# Single substitutions in a minibinder against nucleoside diphosphate kinase

The starting design is a 79-residue minibinder that lays its first helix across a eumetazoan nucleoside diphosphate kinase. All structures and binding outcomes described here come from computation, and none has been measured.

Target sequence: MSKDERTFLMIKPDAVHRGLIADIIKRFEQKGFKLVAMKFVKASEELLKKHYEELAKKPFYNGLVKYMGSGPVVAMVWEGQGAVLTCRAILGETDPAKSKPGTVRGDFSIHIGRNICHGSDSVDTANREIKLWFKDEELVDWEPEMAKWIYE

Starting design: GADEDAERRMAELLSDMAAAIKAQEPRLFRLFIEAMARIYRERGLPVEQDEDGFLLLPVRGMEEAFDEAYDEAEAELNS

Co-folded model of the target and the binder:
Amino acid sequence: MSKDERTFLMIKPDAVHRGLIADIIKRFEQKGFKLVAMKFVKASEELLKKHYEELAKKPFYNGLVKYMGSGPVVAMVWEGQGAVLTCRAILGETDPAKSKPGTVRGDFSIHIGRNICHGSDSVDTANREIKLWFKDEELVDWEPEMAKWIYE
Amino acid sequence: GADEDAERRMAELLSDMAAAIKAQEPRLFRLFIEAMARIYRERGLPVEQDEDGFLLLPVRGMEEAFDEAYDEAEAELNS
Repeated sequence: MSKDERTFLMIKPDAVHRGLIADIIKRFEQKGFKLVAMKFVKASEELLKKHYEELAKKPFYNGLVKYMGSGPVVAMVWEGQGAVLTCRAILGETDPAKSKPGTVRGDFSIHIGRNICHGSDSVDTANREIKLWFKDEELVDWEPEMAKWIYE
Repeated sequence: GADEDAERRMAELLSDMAAAIKAQEPRLFRLFIEAMARIYRERGLPVEQDEDGFLLLPVRGMEEAFDEAYDEAEAELNS
């Protein structure tokens, strides 16, 4: 895993309504990952249809797209060694009831249908989601001054 | 590995769908679950035991049953 690995994270509408944006961002920043992109957005129907395209043939698909587009989300890109797998671990299990204390879902969520934050499940998915949600010019090229204290 | 990553991806996507259903269409969802349970019994398939059951069902090859249950639930809701 390289230090250039990137993952996509998204704070969902339920977390936005609950005022959890800062608390969730803090978990990833304090771990030592570099924030590369972030935007507060009400996602378009077109974007959400592409994001959820694997569910396009399932019942309730149109309701899903409407619901996820009904309120703002925080879309983010984070970079660092093992970002995809480590951010999944920081989030916890899909079902918050099975998520350990100390994880985002274990600390801030109870029910699976209100699990507050999405994170890419693989590097391939992360690359796809980053390209879907962000234009290249929205990704910021910068170096934290304290990187030598995160990596040896 | 790759199979575990794919299973997690689908579970994450379906949890978003469950969130949308419960926020917007809870009565339609209950009718859908009742129709699914009936269809599974008629076909001799195991019936999932909790209200989030469609997230836990082995859904490969059951797309036709999902469509049938949804159409039935929608018709009942609109009757």

The early part of this helix makes largely polar contacts: binder Asp5, Arg9, Glu12 and Asp16 form salt bridges with target Arg88, Glu54, Arg105 and Lys12, respectively. Binder Leu13, Met17, Ala20 and Ile21 cover a hydrophobic surface that includes target Tyr52, Leu55, Phe60, Leu64 and Tyr67. Each round makes one substitution in the parent sequence, meaning the best design up to that point.

## Lysine in place of Tyr70

Tyr70, in the binder's third helix, rests against target Pro59 and Phe60. The complex bearing lysine here is predicted to be far looser than the parent's. No reliable pose emerges, plausibly because a flexible, charged chain cannot cover those rings as tyrosine does.

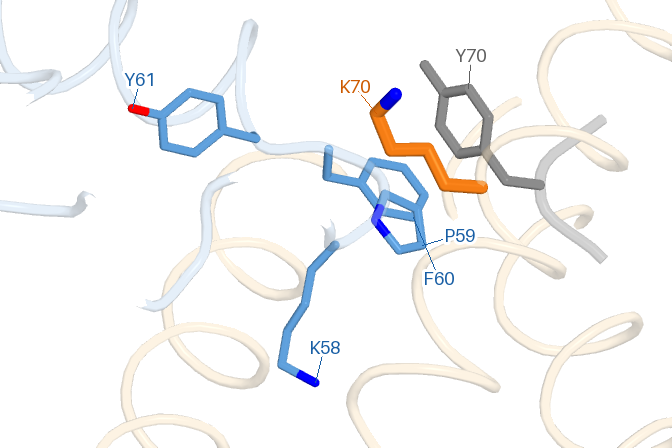
Lysine in place of Tyr70, laid onto the earlier pose near target Lys58, Pro59, Phe60 and Tyr61, with the old side chain gray, the new one orange and target residues blue. Here and below, any dashes link polar atoms that lie close in one sampled model; the text follows the consensus of the predictions, so the two can differ.

## Glutamate in place of Asp52

Asp52 lies in a binder loop and has no consistent target contact. With glutamate, the modelled complex holds about as well as before, and the parent is kept. Glu52 also makes no lasting contact, although binder Arg8 no longer rests on target Asp121. Retaining the charge while adding one methylene probably changes little here.

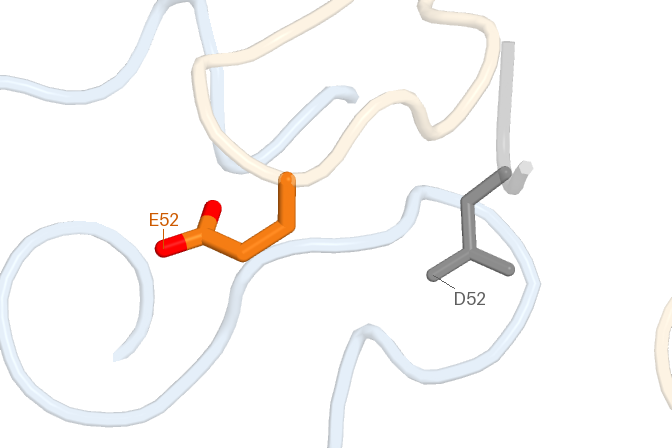
Glutamate in place of Asp52, with the old binder laid onto the new pose and no target residue close enough to draw.

## Proline in place of Ala2

Ala2 sits at the start of the binder's first helix, without a steady target partner. What proline does is boost predicted binding, and this variant becomes the parent sequence. Pro2 is equally disengaged, so contacts do not explain the gain. Proline is well tolerated in a helix's first turn and may steady it.

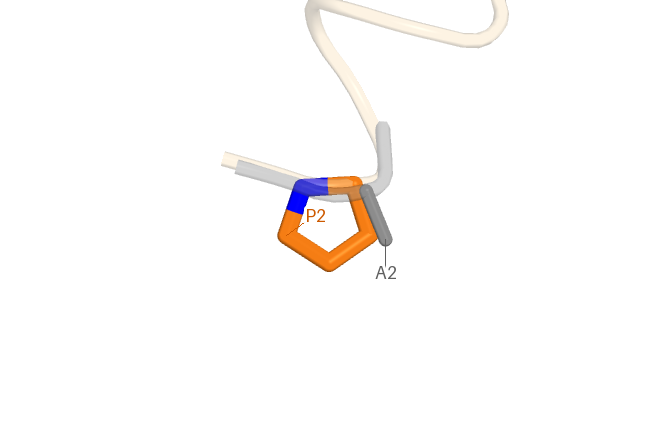
Proline in place of Ala2, with no target residue close enough to draw.

## Leucine in place of Ala20

Ala20, in the first helix, faces target Phe60, Leu64 and Tyr67. The complex bearing leucine is predicted to be about as tight as the parent's, and the substitution is not retained. Leu20 keeps these neighbors and adds target Gly63, but the pose shifts: binder Met10 gains target Leu55, while binder Asp5 loses its salt bridge to target Arg88. The surface seems to accept extra bulk, with gains and losses cancelling.

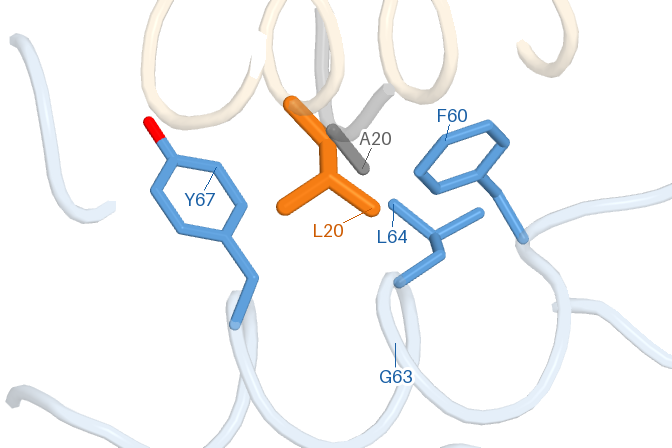
Leucine in place of Ala20, beside target Phe60, Gly63, Leu64 and Tyr67.

## Leucine in place of Arg9

In the current parent, binder Arg9 forms salt bridges with target Glu54 and Glu129 and lies against Asp121 and Thr125, near the like-charged Arg128. Owing to the leucine, the modelled complex weakens greatly. The binder has no dependable placement, suggesting that this mostly acidic patch needs a positive partner.

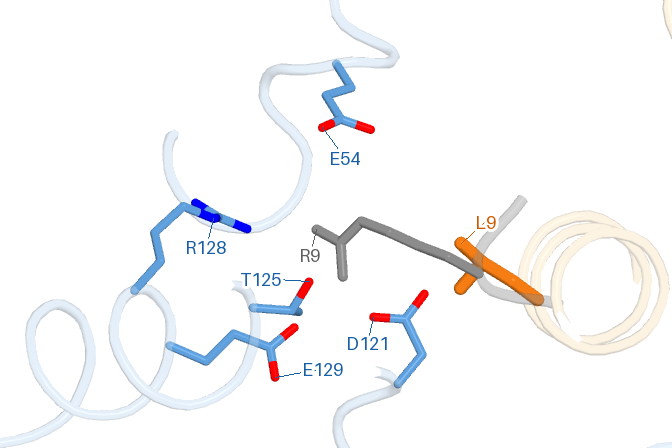
Leucine in place of Arg9, with target Glu54, Asp121, Thr125, Arg128 and Glu129.

## Valine in place of Leu13

Binder Leu13, midway along the first helix, nestles against target Tyr52, Glu54 and Leu55. Valine reduces predicted binding, so leucine stays. In a shifted pose, Val13 keeps Leu55 and meets Phe60 but loses Tyr52 and Glu54. The shorter, β-branched side chain probably fails to reproduce leucine's fit.

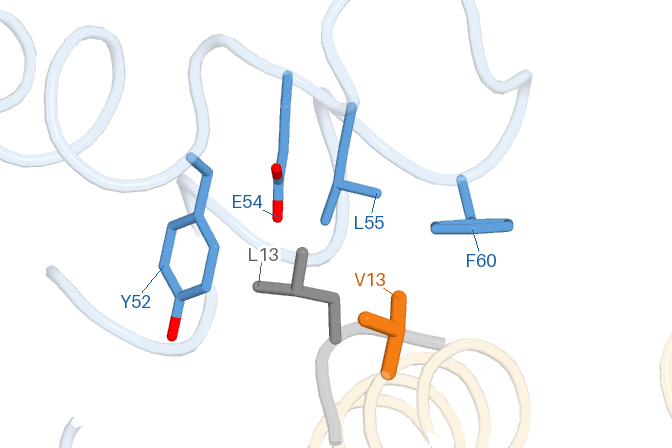
Valine in place of Leu13, with target Tyr52, Glu54, Leu55 and Phe60.

## Histidine in place of Leu13

Histidine next replaces the same leucine, which contacts target Tyr52, Glu54 and Leu55. The resulting complex is predicted to be much looser than the parent's. His13 retains Tyr52 and Leu55 but not Glu54, and binder Arg8 loses its hydrogen bond to the backbone of target Gly92. A flat, polar ring seems a poor match for a site that suits leucine.

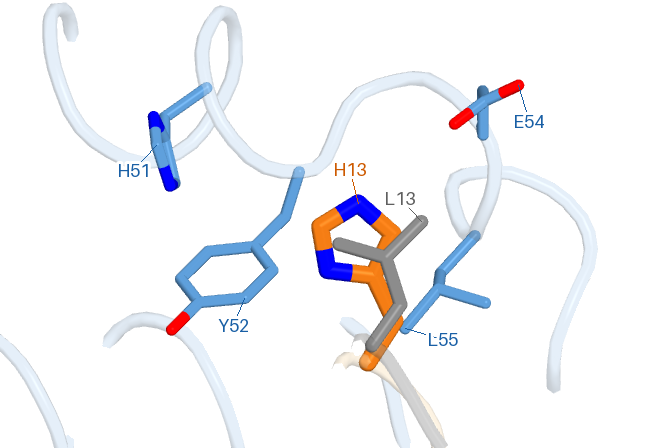
Histidine in place of Leu13, with target His51, Tyr52, Glu54 and Leu55.

## Glutamate in place of Ala11

Ala11, in the first helix, only grazes target Thr94. With glutamate, the modelled complex weakens, and alanine is kept. Glu11 makes fuller contact with Thr94, but binder Arg8 and Ala20 lose target Asp121 and Phe60, respectively. One possible cost is that the carboxylate approaches the target without gaining a salt bridge.

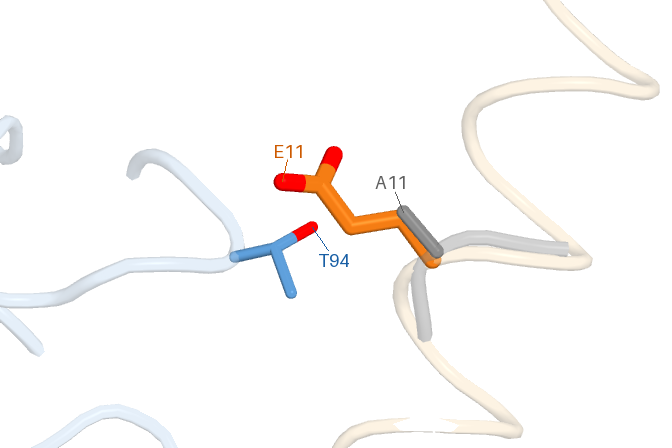
Glutamate in place of Ala11, beside target Thr94.

## Lysine in place of Leu14

Binder Leu14 brushes target Leu55 and Lys58 from the first helix. Lysine sharply reduces predicted binding. The variant finds no trustworthy pose, a larger effect than such light contacts explain. Leucine's nonpolar bulk may support the interface edge or the binder's own fold, and a positive charge near target Lys58 could add repulsion.

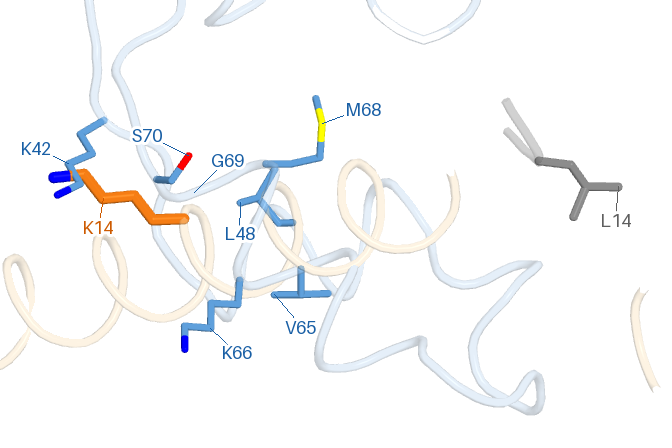
Lysine in place of Leu14, laid onto the earlier pose, with target Lys42, Leu48, Val65, Lys66, Met68, Gly69 and Ser70.

## Glycine in place of Leu14

Glycine removes the side chain that skims target Leu55 and Lys58. This complex is predicted to be far looser than the parent's, again with no reliable placement. Since glycine is uncharged, the shared cause is more likely the loss of leucine itself, compounded here by glycine's low helix propensity.

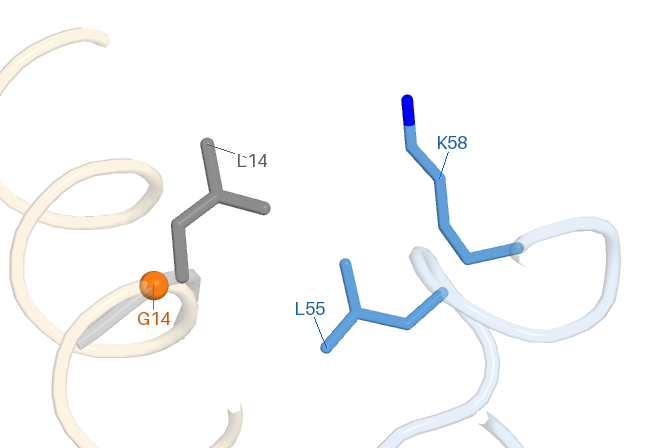
Glycine in place of Leu14, near target Leu55 and Lys58.

## Leucine in place of Asp50

Asp50, in a binder loop, makes marginal contact with target His111. With leucine, the modelled complex is about as stable as before, and the parent stands. Leu50 has no steady partner, while binder Asp52 now reaches His111 and binder Arg8 loses its salt bridge with target Asp121. In this pose the position apparently contributes little.

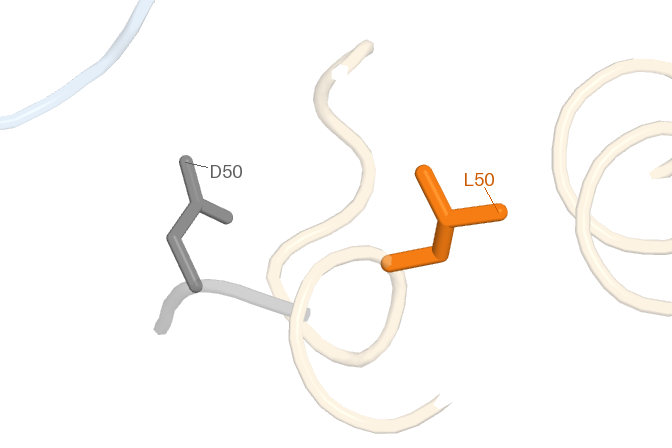
Leucine in place of Asp50, with the old binder laid onto the new pose and no target residue close enough to draw.

## Proline in place of Ala23

Ala23 lies against target Tyr67 near the end of the binder's first helix. Proline lowers predicted binding substantially. The Tyr67 contact disappears and the pose shifts, costing binder Asp5 its salt bridge with target Arg88. Proline lacks a backbone amide hydrogen, so it probably distorts the helix this far along, whereas position 2 has no preceding turn to bond with.

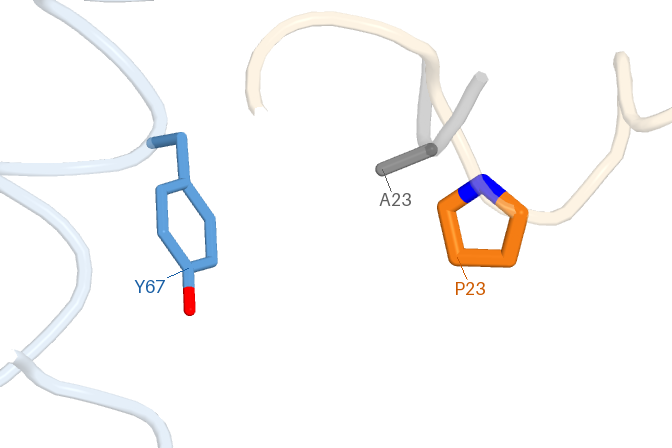
Proline in place of Ala23, near target Tyr67.

## Aspartate in place of Glu25

Glu25, in the loop after the first helix, leans on target Phe60. The complex bearing aspartate is predicted to be much looser than the parent's. No credible pose is obtained although the charge is conserved. Glutamate's extra methylene may supply contact with the ring while holding the carboxylate away from it.

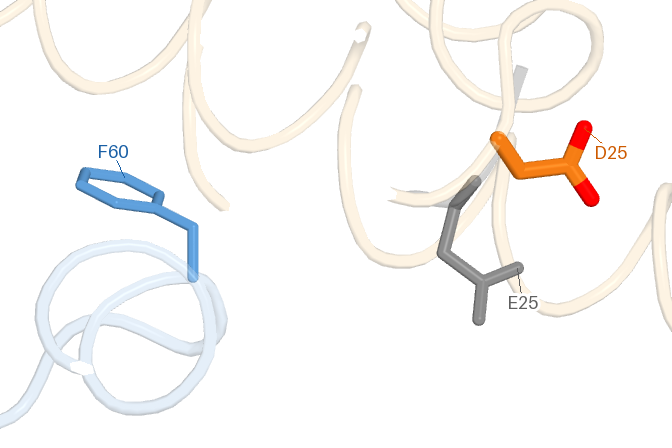
Aspartate in place of Glu25, near target Phe60.

## Phenylalanine in place of Leu13

This round returns to binder Leu13 and its target neighbors Tyr52, Glu54 and Leu55. Owing to the phenylalanine, the modelled complex weakens markedly. Its arrangement is left uncertain. Hydrophobicity alone therefore seems insufficient, and the rigid ring may not fit the available space.

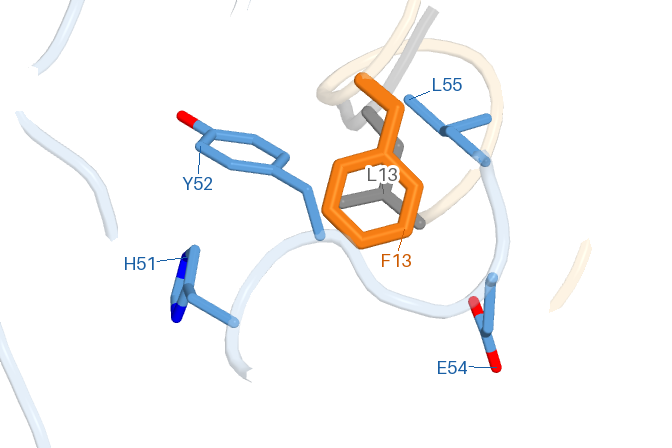
Phenylalanine in place of Leu13, with target His51, Tyr52, Glu54 and Leu55.

## Isoleucine in place of Asp16

Binder Asp16 forms a salt bridge with target Lys12 and both touches and hydrogen-bonds to target Tyr52. What isoleucine does is cut predicted binding severely. The model cannot place the binder with confidence. Isoleucine can form neither polar interaction and would probably leave those target groups covered but unpaired.

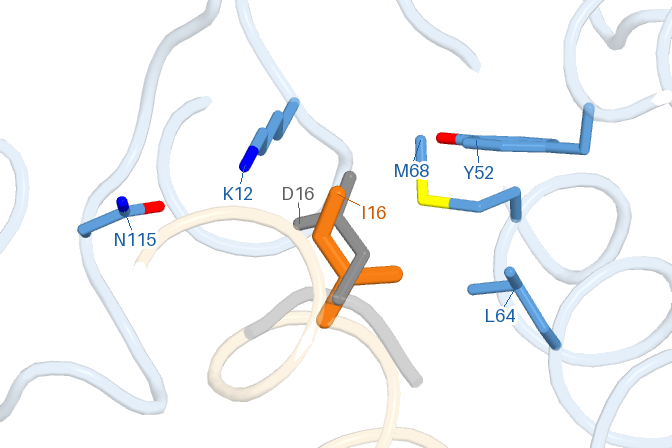
Isoleucine in place of Asp16, with target Lys12, Tyr52, Leu64, Met68 and Asn115.

## Tyrosine in place of Leu13

Tyrosine now takes leucine's position against target Tyr52, Glu54 and Leu55. The complex is predicted to be far looser than the parent's. Tyr13 retains these neighbors, yet binder Arg8 loses its contacts with target Gly92 and Asp121. Taken with valine, histidine and phenylalanine, this suggests that leucine's size and shape matter more than which residues are touched.

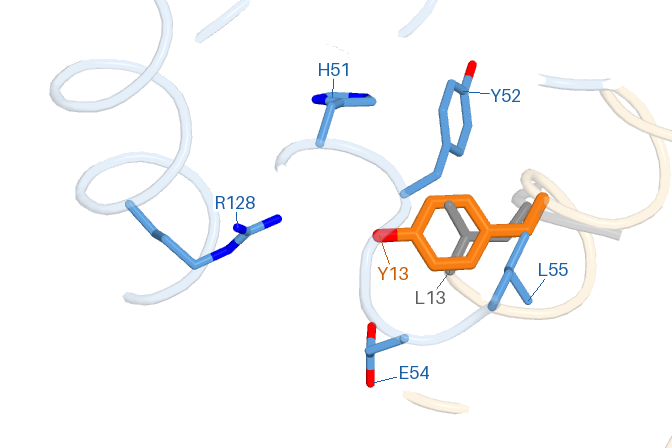
Tyrosine in place of Leu13, with target His51, Tyr52, Glu54, Leu55 and Arg128.

## Glutamate in place of Pro46

Pro46 occupies a binder loop and has no regular target contact. Owing to the glutamate, the modelled complex strengthens greatly, and the substitution is carried forward. Glu46 itself gains no steady partner, but the pose shifts. Binder Arg8 moves away from target Gly92 and Arg105 and onto Phe108, binder Met10 meets target Leu55, and binder Glu12 pairs with target Arg88 as Asp5 releases it.

Similar rearrangements accompany leucine at position 20 without benefit, so they do not explain the gain by themselves. Removing proline's backbone constraint may help the binder's loop and neighboring strand settle against the target.

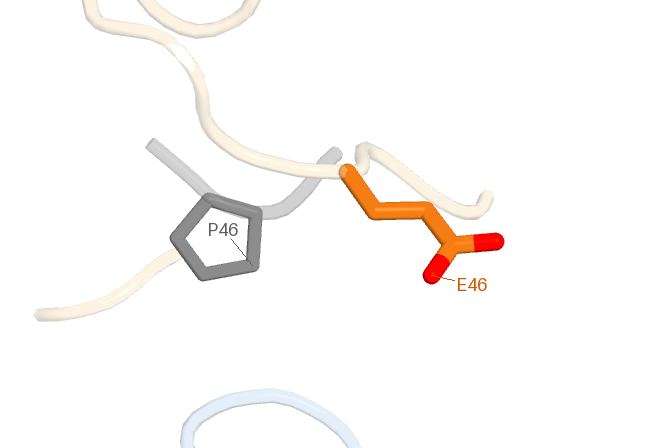
Glutamate in place of Pro46, with the old binder laid onto the new pose and no target residue close enough to draw.

## The resulting design

The best design overall carries proline in place of Ala2 and glutamate in place of Pro46, and is predicted to bind far better than the starting design.

Final design: GPDEDAERRMAELLSDMAAAIKAQEPRLFRLFIEAMARIYRERGLEVEQDEDGFLLLPVRGMEEAFDEAYDEAEAELNS

Its interface is modelled with confidence and extends well beyond the first helix. Binder Leu55, Leu57 and Val59 make backbone hydrogen bonds with target Ile112, Ile110 and Phe108, respectively. Binder Asp50 and Asp52, tested only before this pose arose, now form salt bridges with target Arg114, while binder Glu63 and Asp67 pair with target Lys58.

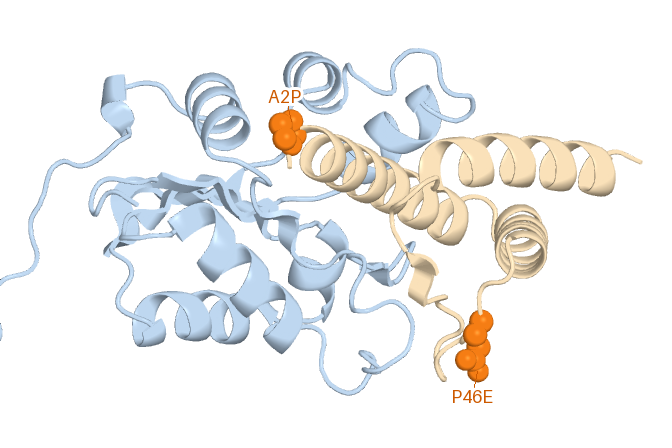
The final complex, with the target pale blue, the binder pale orange and the side chains that differ from the start as orange spheres.

## What the target asks of a binder

The predictions favor a helix that pairs specific charges with closely fitted nonpolar side chains. On the binder, they favor arginine at position 9 for target Glu54 and Asp121, aspartate at 16 for target Lys12 and Tyr52, and leucines at 13 and 14 beside target Leu55. Binder Glu25 and Tyr70 are preferred against target Phe60, and position 20 accepts alanine or leucine. Binder Met17 and the strand alongside target Phe108 to Ile112 also carry the modelled interface, although neither is varied here.

The predictions disfavor nonpolar replacements at binder positions 9 and 16, valine or aromatic rings at 13, lysine or glycine at 14, glutamate at 11, proline at 23, aspartate at 25 and lysine at 70. Both retained substitutions lack steady target contacts, which suggests preserving the central contacts and seeking gains in the backbone that presents them.